# Tuning a minibinder against a DUF4440 protein

The target is a DUF4440 domain-containing protein from Buchananella hordeovulneris.

Target sequence: MSRDAWAREEALLQPAVRADPATVARLLSPDFVEFGLSGRSWQRAETIAALSARPANTAGYVLIDRQARLLDADTVELTYRLKIGARSSRRTSRWRYDGERLRCYFHRGVAED

Starting binder: GELSPEDRAFLEKHREEYLKSAEKAVKLLKALGKSDEEIVRGIGDPWSGDDYLAEAVKEVLGR

A model of the two together, with the target as the first chain:
Amino acid sequence: MSRDAWAREEALLQPAVRADPATVARLLSPDFVEFGLSGRSWQRAETIAALSARPANTAGYVLIDRQARLLDADTVELTYRLKIGARSSRRTSRWRYDGERLRCYFHRGVAED
Amino acid sequence: GELSPEDRAFLEKHREEYLKSAEKAVKLLKALGKSDEEIVRGIGDPWSGDDYLAEAVKEVLGR
């Protein structure tokens, strides 16, 4: 369960996955929402569009301080710090089974300078 | 926060790729009805964007 959620979280960081909007769409719930550093919210379509445009050559991503917490029988919350180049952020993602599919319905990033 | 000299050096090294990505991001997000201000504010979020891409987007929108 948490291992599957971590694998999917890491997949969304991969250029090949992000470049394929159909694959990203299968990983996101229909009601997916993302909250950014400015308090803005993006919904599923905006997140798919933004991910598909990301450059293939990016600064290395490092996930540290990983934690997983069951919120209920079908829902896991992932928290971690994400380092990209010289910058760091704290991340929260919530993954939920919808039948047999594990989909992300919530993501939030908070900058750490 | 503002990009450090190290961050600016990384962006300059990969400038062409980041500008190409920024042009695509602006096109797609405008097609979804986002304003320039919404794009600039949102694209820097690390899952859907990053600070390097945000700087390139500002350049594209300032053209």
């Amino acid at each position: 369960m948490s291992r599957d959620a971590w694998a999917r979280e890491e997949a969304l960081l991969q250029p090949a996955v992000r470049a394929d909007p159909a694959t990203v769409a299968r990983l996101l719930s229909p009601d997916f929402v993302e909250f950014g550093l400015s308090g803005r919210s993006w919904q599923r379509a905006e997140t798919i569009a933004a991910l598909s445009a990301r450059p293939a050559n990016t600064a290395g991503y490092v996930l540290i301080d990983r934690q997983a917490r069951l919120l209920d029988a079908d829902t896991v919350e992932l928290t971690y710090r994400l380092k990209i180049g010289a910058r760091s952020s704290r991340r929260t993602s919530r993954w939920r089974y919808d039948g047999e599919r594990l989909r992300c319905y919530f993501h939030r990033g908070v900058a750490e300078d | 926060g503002e990009l450090s000299p190290e961050d600016r050096a990384f962006l300059e090294k990969h400038r062409e790729e980041y500008l190409k990505s920024a042009e695509k991001a602006v096109k797609l997000l405008k097609a979804l009805g986002k304003s320039d201000e919404e794009i600039v504010r949102g694209i820097g979020d690390p899952w859907s964007g990053d600070d390097y891409l945000a700087e390139a987007v500002k350049e594209v929108l300032g053209r």

Every structure and binding outcome here is a computer prediction rather than a measurement.

## Helix 1 and the loops

The first variant is F10Y. The binder's Phe10, on helix 1, only grazes target Ala59. In simulations of the complex, F10Y is predicted to bind about as favorably as the starting design, so it is not kept. The tyrosine rests against target Gly85, but that contact apparently adds little.

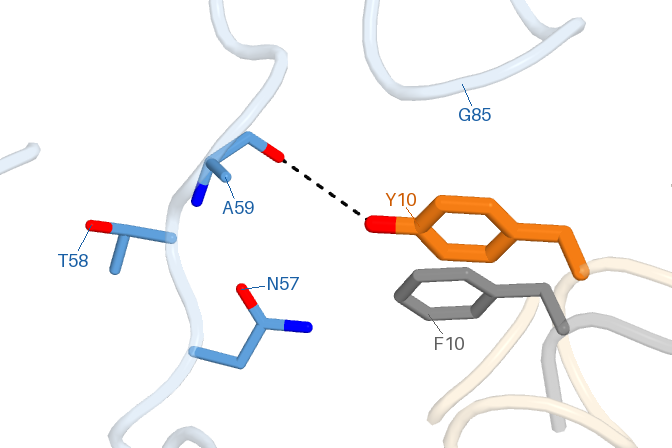
F10Y, with the old side chain in gray, the new one in orange, and target Asn57, Thr58, Ala59 and Gly85 in blue. These views use one predicted model apiece and draw its polar contacts as dashes; the description keeps to bonds found in a majority of the models.

F10T/E17L/D50N changes Phe10 along with two acidic binder residues. Glu17, on helix 1, lies against target Pro55 and Asn57 and hydrogen-bonds to the backbone of Ala56 and Asn57, while Asp50, in a loop, forms a salt bridge with target Arg54. Per the model, binding drops far below that of the starting design. There is no reliable placement to inspect, but leucine cannot make those hydrogen bonds and asparagine has no charge, so lost polar pairing is a plausible cause.

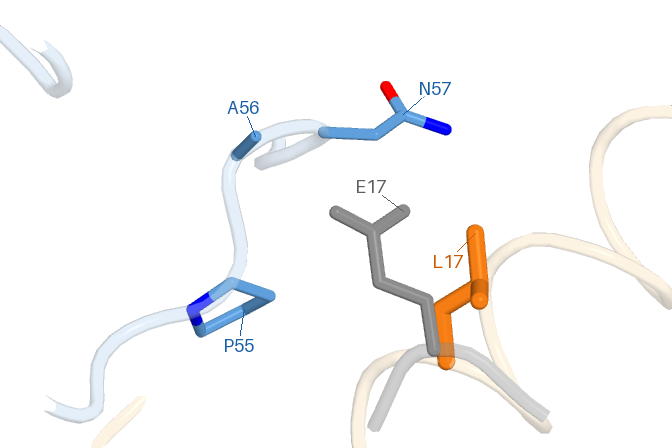
E17L near target Pro55, Ala56 and Asn57, with the variant laid onto the earlier design's pose.

K34R alters the binder's loop after helix 1, where Lys34 forms a salt bridge with target Glu46. It is flagged for a predicted affinity loss, and the starting design stays. The pose is uncertain, so contacts offer no explanation. Since arginine keeps the positive charge, side-chain shape may matter here too.

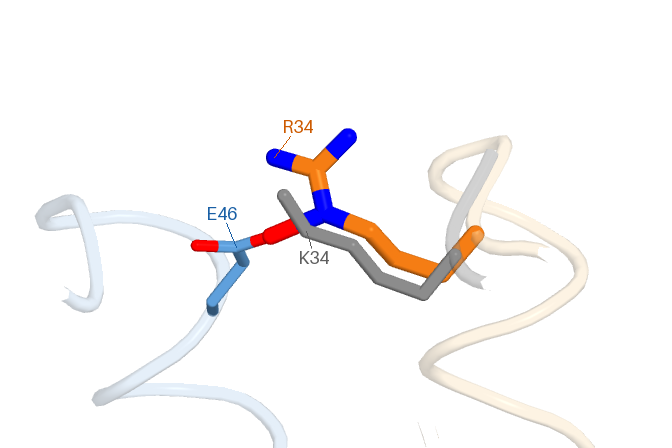
K34R beside target Glu46.

In G1S/F10Y/S48G, the binder's Gly1 and Phe10 start out brushing target Arg87 and Ala59, respectively, and its loop residue Ser48 uses its backbone to hydrogen-bond with target Glu34 and Arg54. The variant is predicted to bind more favorably than the starting design and becomes the best design so far.

Binder Ser1 has no lasting contact, Tyr10 just reaches target Ala59, and binder Gly48 lies loosely near target Arg18, Tyr61, Leu82, Ile84 and Arg91. The gains are nearby: the backbones of binder Ile43 and Asp45 bond to target Arg54 and Arg91, respectively, and binder Pro46 meets target Ala50. Glycine may let this stretch settle differently, though no single mutation can take the credit.

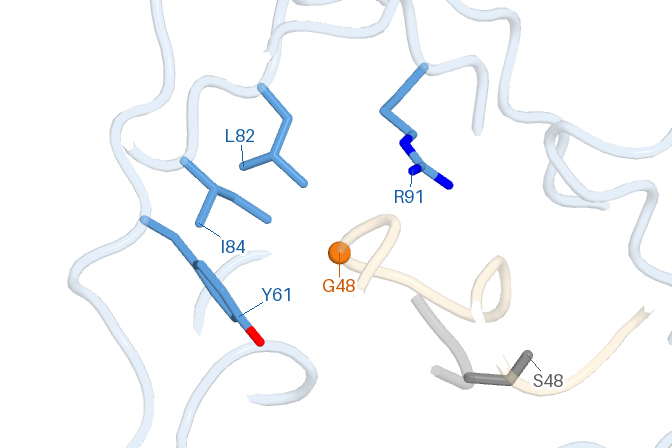
S48G among target Tyr61, Leu82, Ile84 and Arg91, with the old binder laid onto the new pose.

## Around target Trp42 and its neighboring helix

L29V/K34R/G44A/P46L revisits the binder's Lys34 salt bridge and changes three more positions. Leu29 sits against target Trp42 and Glu46, Gly44 skims target Arg54, and Pro46 contacts target Glu34, Trp42 and Ala50 while its backbone bonds to Arg54. Modelled binding probably moves downward from the best design so far, and the variant is dropped.

Binder Val29 hardly reaches its partners, and Arg34 keeps the salt bridge but approaches the like-charged target Arg40. Binder Leu46 retains proline's packing partners, and Ala44 brushes target Arg91. Looser packing and repulsion could both contribute, and K34R has already fared poorly alone.

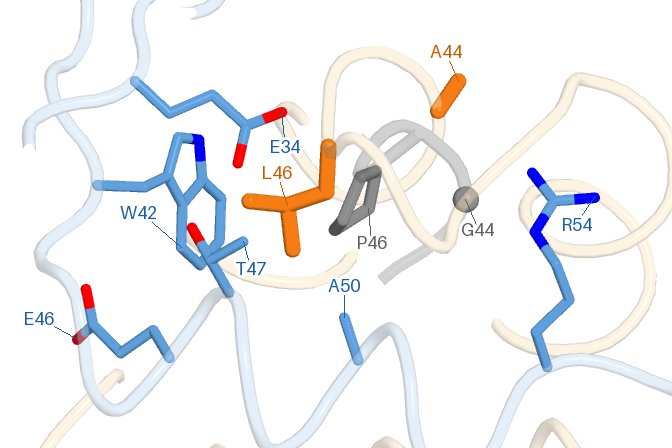
P46L and G44A with target Glu34, Trp42, Glu46, Thr47, Ala50 and Arg54.

D7E/S21A/G42A/P46G replaces the same proline. Among the other binder residues, Asp7 grazes target Arg87, Ser21 touches target Pro55 and bonds to the Ala53 backbone, and Gly42, on helix 2, scarcely meets target Trp42. The flag here is a predicted affinity gain, and all four mutations carry forward.

Binder Glu7 forms a salt bridge with target Arg87, and Ala21 stays on target Pro55. Binder Ala42 and Arg41 now lean on target Trp42 in place of binder Ile43, while Gly46 makes only light contacts. Glutamate's longer reach and a helix-friendly methyl against the tryptophan ring are reasonable explanations, but their effects cannot be separated.

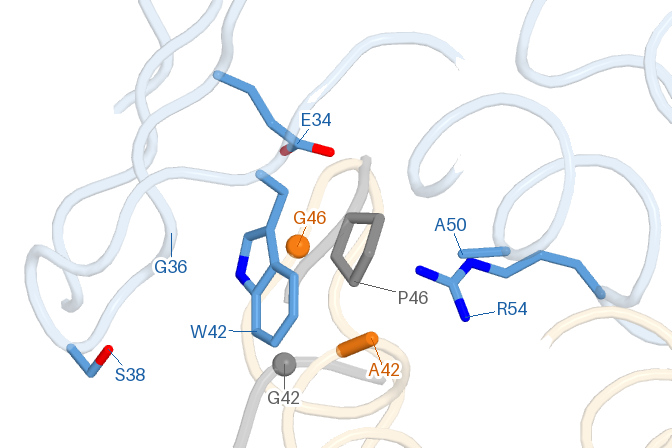
P46G and G42A with target Glu34, Gly36, Ser38, Trp42, Ala50 and Arg54.

K27E reverses a charge on binder helix 1, where Lys27 has no persistent partner. In simulations its computed binding is about level with that of the best design so far, and it is not adopted. Glu27 finds no partner either, which suggests that charge matters little at this position.

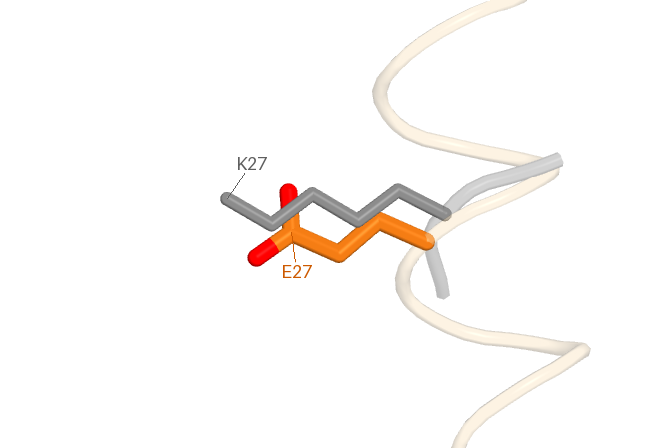
K27E, with no target residue close enough to draw.

E7K/A21G/K24R/L28V runs along binder helix 1. Glu7 pairs with target Arg87, Ala21 covers target Pro55, Lys24 bonds to the target's Ser52 backbone and lies against its Ala53, and Leu28 rests on target Ala49. Per the model, binding falls steeply, so none of these is kept.

Binder Lys7 loses the salt bridge, as expected for a positive residue facing arginine, and Gly21 only brushes target Ala53. Binder Arg24 keeps the backbone bond and Val28 still meets target Ala49. The charge reversal and the smaller side chains are all suspects.

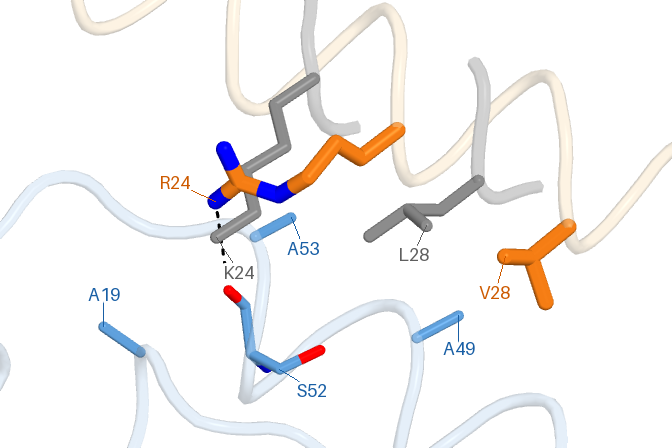
K24R and L28V with target Ala19, Ala49, Ser52 and Ala53.

## Helix 2 and the tryptophan loop

S1E/R41W/D45M/W47Y involves four binder residues with different jobs. Ser1 now hydrogen-bonds to target Arg87, and Arg41 lies on target Trp42, close to Arg40. Asp45 nestles against target Gly36, Leu37, Ser38 and Trp42 in a web of hydrogen bonds. Trp47 sits among target Glu9, Leu12, Phe32, Leu51, Cys104 and His107. This variant is flagged for a predicted loss of affinity and set aside.

Binder Tyr47 holds the pocket and adds hydrogen bonds to target Glu9 and Ser93. Binder Trp41 spreads over target Phe35, Gly36 and Trp42, while Glu1 hardly reaches target Arg87. Binder Met45 moves to target Gly109, Val110 and Ala111, and binder Asp51 loses its salt bridge to target Arg87. The new contacts may not repay the lost polar network.

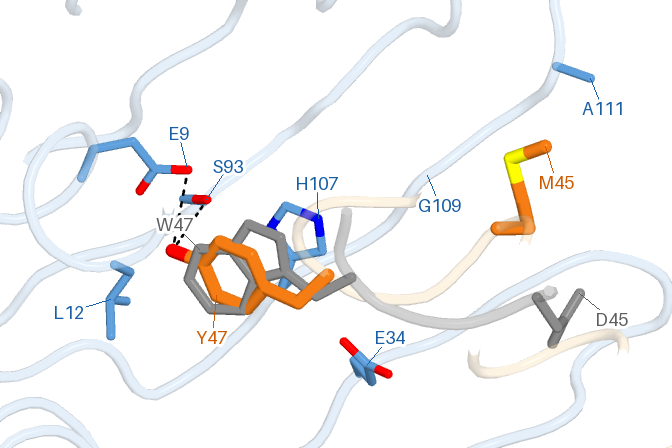
W47Y and D45M with target Glu9, Leu12, Glu34, Ser93, His107, Gly109 and Ala111.

Before E17K/E38Q/L53I, binder Glu17 only skims target Pro55, Glu38 on helix 2 forms a salt bridge with target Arg40, and Leu53 on helix 3 presses against target Arg54. In simulations the variant is predicted to bind far less favorably than the best design so far. Binder Lys17 remains a marginal contact, Gln38 loses the salt bridge, and both Ile53 and Asp50 give up packing against target Arg54. Making the binder more positive plausibly suits this arginine-rich surface poorly.

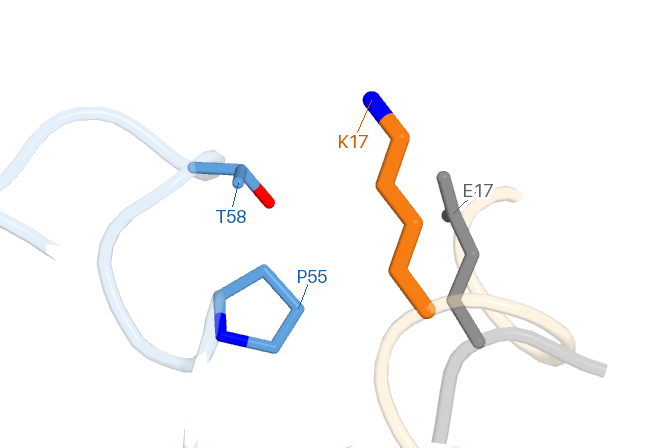
E17K near target Pro55 and Thr58.

A21F/R41L/D45W/D50K replaces the binder's Ala21 on target Pro55, its Arg41 on target Trp42, its hydrogen-bonded Asp45, and its Asp50 against target Arg54. Modelled binding moves sharply downward, and the variant is discarded. No trustworthy pose emerges. Large rings may not fit where small residues sat, and lysine would put a positive charge beside target Arg54.

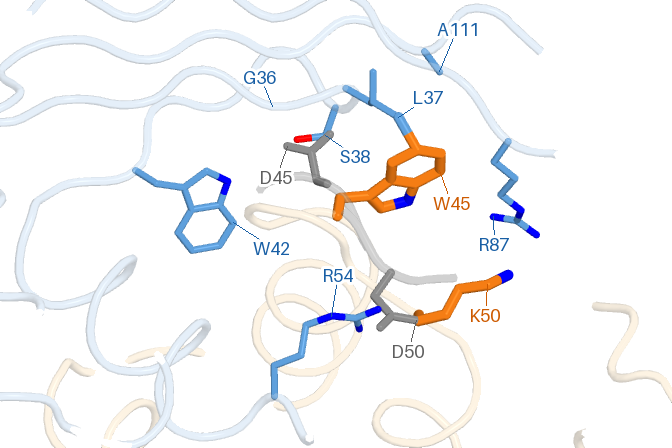
D45W and D50K with target Gly36, Leu37, Ser38, Trp42, Arg54, Arg87 and Ala111.

G44L adds a side chain to binder helix 2, where Gly44 lightly touches target Leu37. It is flagged for a predicted affinity gain and becomes the best design so far.

Leu44 itself still only grazes target Leu37, so its own contacts do not explain the result. Elsewhere, binder Glu17 gains a salt bridge with target Arg18, and binder Glu7 and Tyr10 bond to the backbones of target Ala86 and Gly60, respectively. Binder Glu7 and Glu38 lose their salt bridges. Replacing a flexible glycine may steady the helix and adjust how the binder sits.

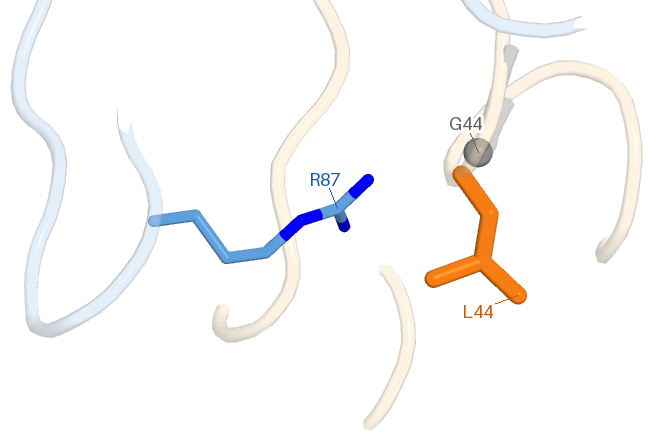
G44L, with target Arg87 drawn.

E7D/A42P/L44G/G48S restores three starting residues and introduces a proline. Going in, binder Glu7 bonds to the target's Ala86 backbone, Ala42 rests on target Trp42, Leu44 grazes target Leu37, and the Gly48 backbone bonds to target Arg54. The variant is predicted to bind much less favorably than the best design so far and is not kept.

Binder Asp7 pairs with target Arg87 and Pro42 still meets target Trp42, but binder Gly44 has no stable contact and Ser48 loses the backbone bond. Undoing G44L likely costs something, and proline may distort helix 2.

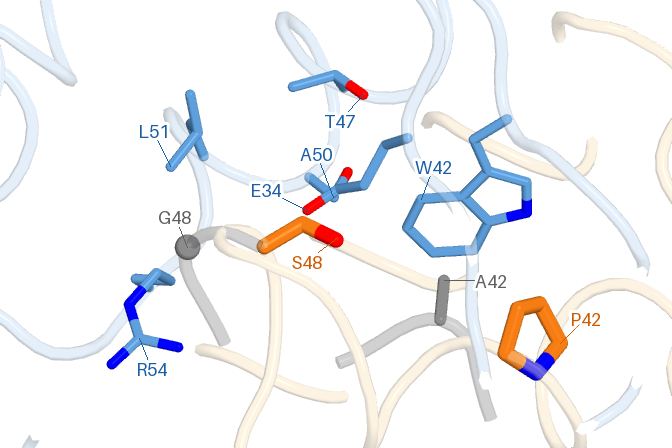
G48S and A42P with target Glu34, Trp42, Thr47, Ala50, Leu51 and Arg54.

## Helix 1 against target Ala49 and Ala53

K24E/L29K/L44W changes binder Leu44 and two helix 1 residues. Lys24 hydrogen-bonds to the backbones of target Ala19 and Ser52, and Leu29 covers target Ala49. Per the model, binding sinks far below that of the best design so far.

The binder shifts position. Its Glu24 disengages, Lys29 bonds to the target's Ala49 backbone and touches its Ala53, and Trp44 lies on target Leu37 and Ser38. Glutamate cannot donate hydrogen bonds to backbone carbonyls as lysine does, which may be part of the problem.

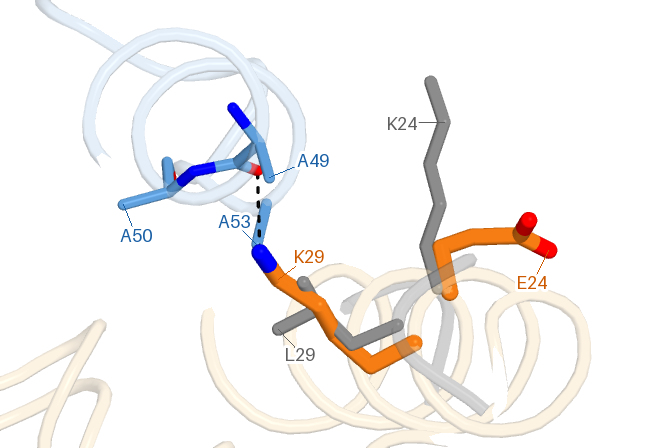
K24E and L29K with target Ala49, Ala50 and Ala53, with the old binder laid onto the new pose.

L28V, now on its own, shortens a binder leucine that spans target Pro21 and Ala49. It is flagged for a large predicted affinity loss, so leucine stays. Val28 keeps target Ala49 but not Pro21, and binder Glu17 loses its salt bridge to target Arg18. Valine's shorter reach and poorer fit in helices are likely reasons, and they may also have hurt E7K/A21G/K24R/L28V.

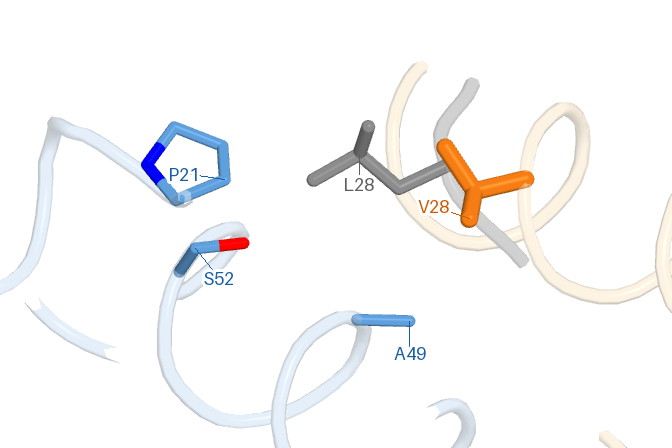
L28V with target Pro21, Ala49 and Ser52.

A25E places a charge where binder Ala25 just brushes target Ala53. In simulations it is predicted to bind far less favorably than the best design so far. The complex cannot be placed reliably, but a long, charged side chain probably has too little room or water between these helices.

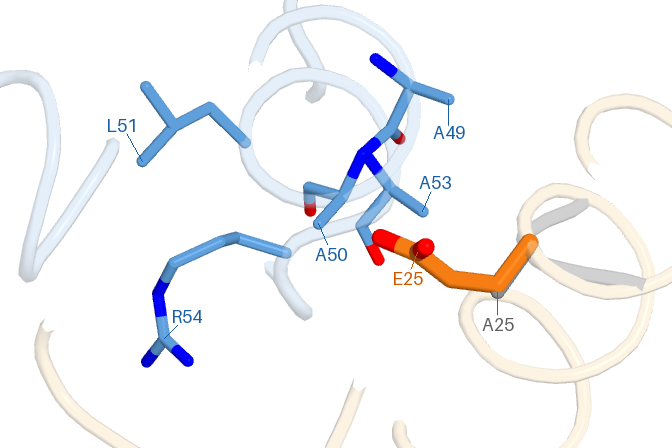
A25E near target Ala49, Ala50, Leu51, Ala53 and Arg54, with the variant laid onto the earlier design's pose.

## The whole interface

The overall best design carries G1S/D7E/F10Y/S21A/G42A/G44L/P46G/S48G. It is predicted to bind far better than the start, with a confidently modelled interface.

Final sequence: SELSPEERAYLEKHREEYLKAAEKAVKLLKALGKSDEEIVRAILDGWGGDDYLAEAVKEVLGR

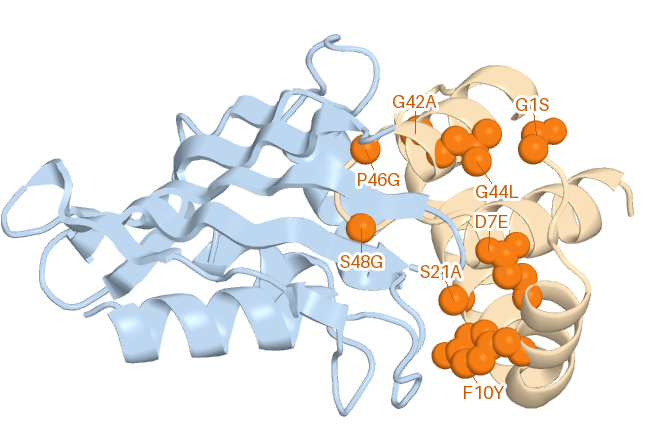
The final complex, with the target in pale blue, the binder in pale orange, and side chains that differ from the start as orange spheres.

On binder helix 1, the predictions favor small residues at 21 and 25, leucines at 28 and 29 against target Ala49, and a lysine at 24 to bond with the target backbone. They also favor binder Glu17 facing target Arg18 and, in the next loop, Lys34 facing target Glu46.

From helix 2 onward, the favored binder has Ala42 on target Trp42, Leu44 in place of glycine, and Asp45 bonding to target Leu37, Ser38 and Trp42. Its Trp47, flanked by glycines, fills the largely hydrophobic pocket around target Leu12 and Phe32. Acidic residues at 50 and 51 pair with target Arg54 and Arg87.

Single mutations support leucine at 44 and argue against glutamate at 25, valine at 28 and arginine at 34. The other preferences rest on contacts and combined mutations, so they are less certain. On that evidence, the predictions favor avoiding added positive charge near the target's arginines, bulky replacements at binder positions 21 and 45, and proline at 42.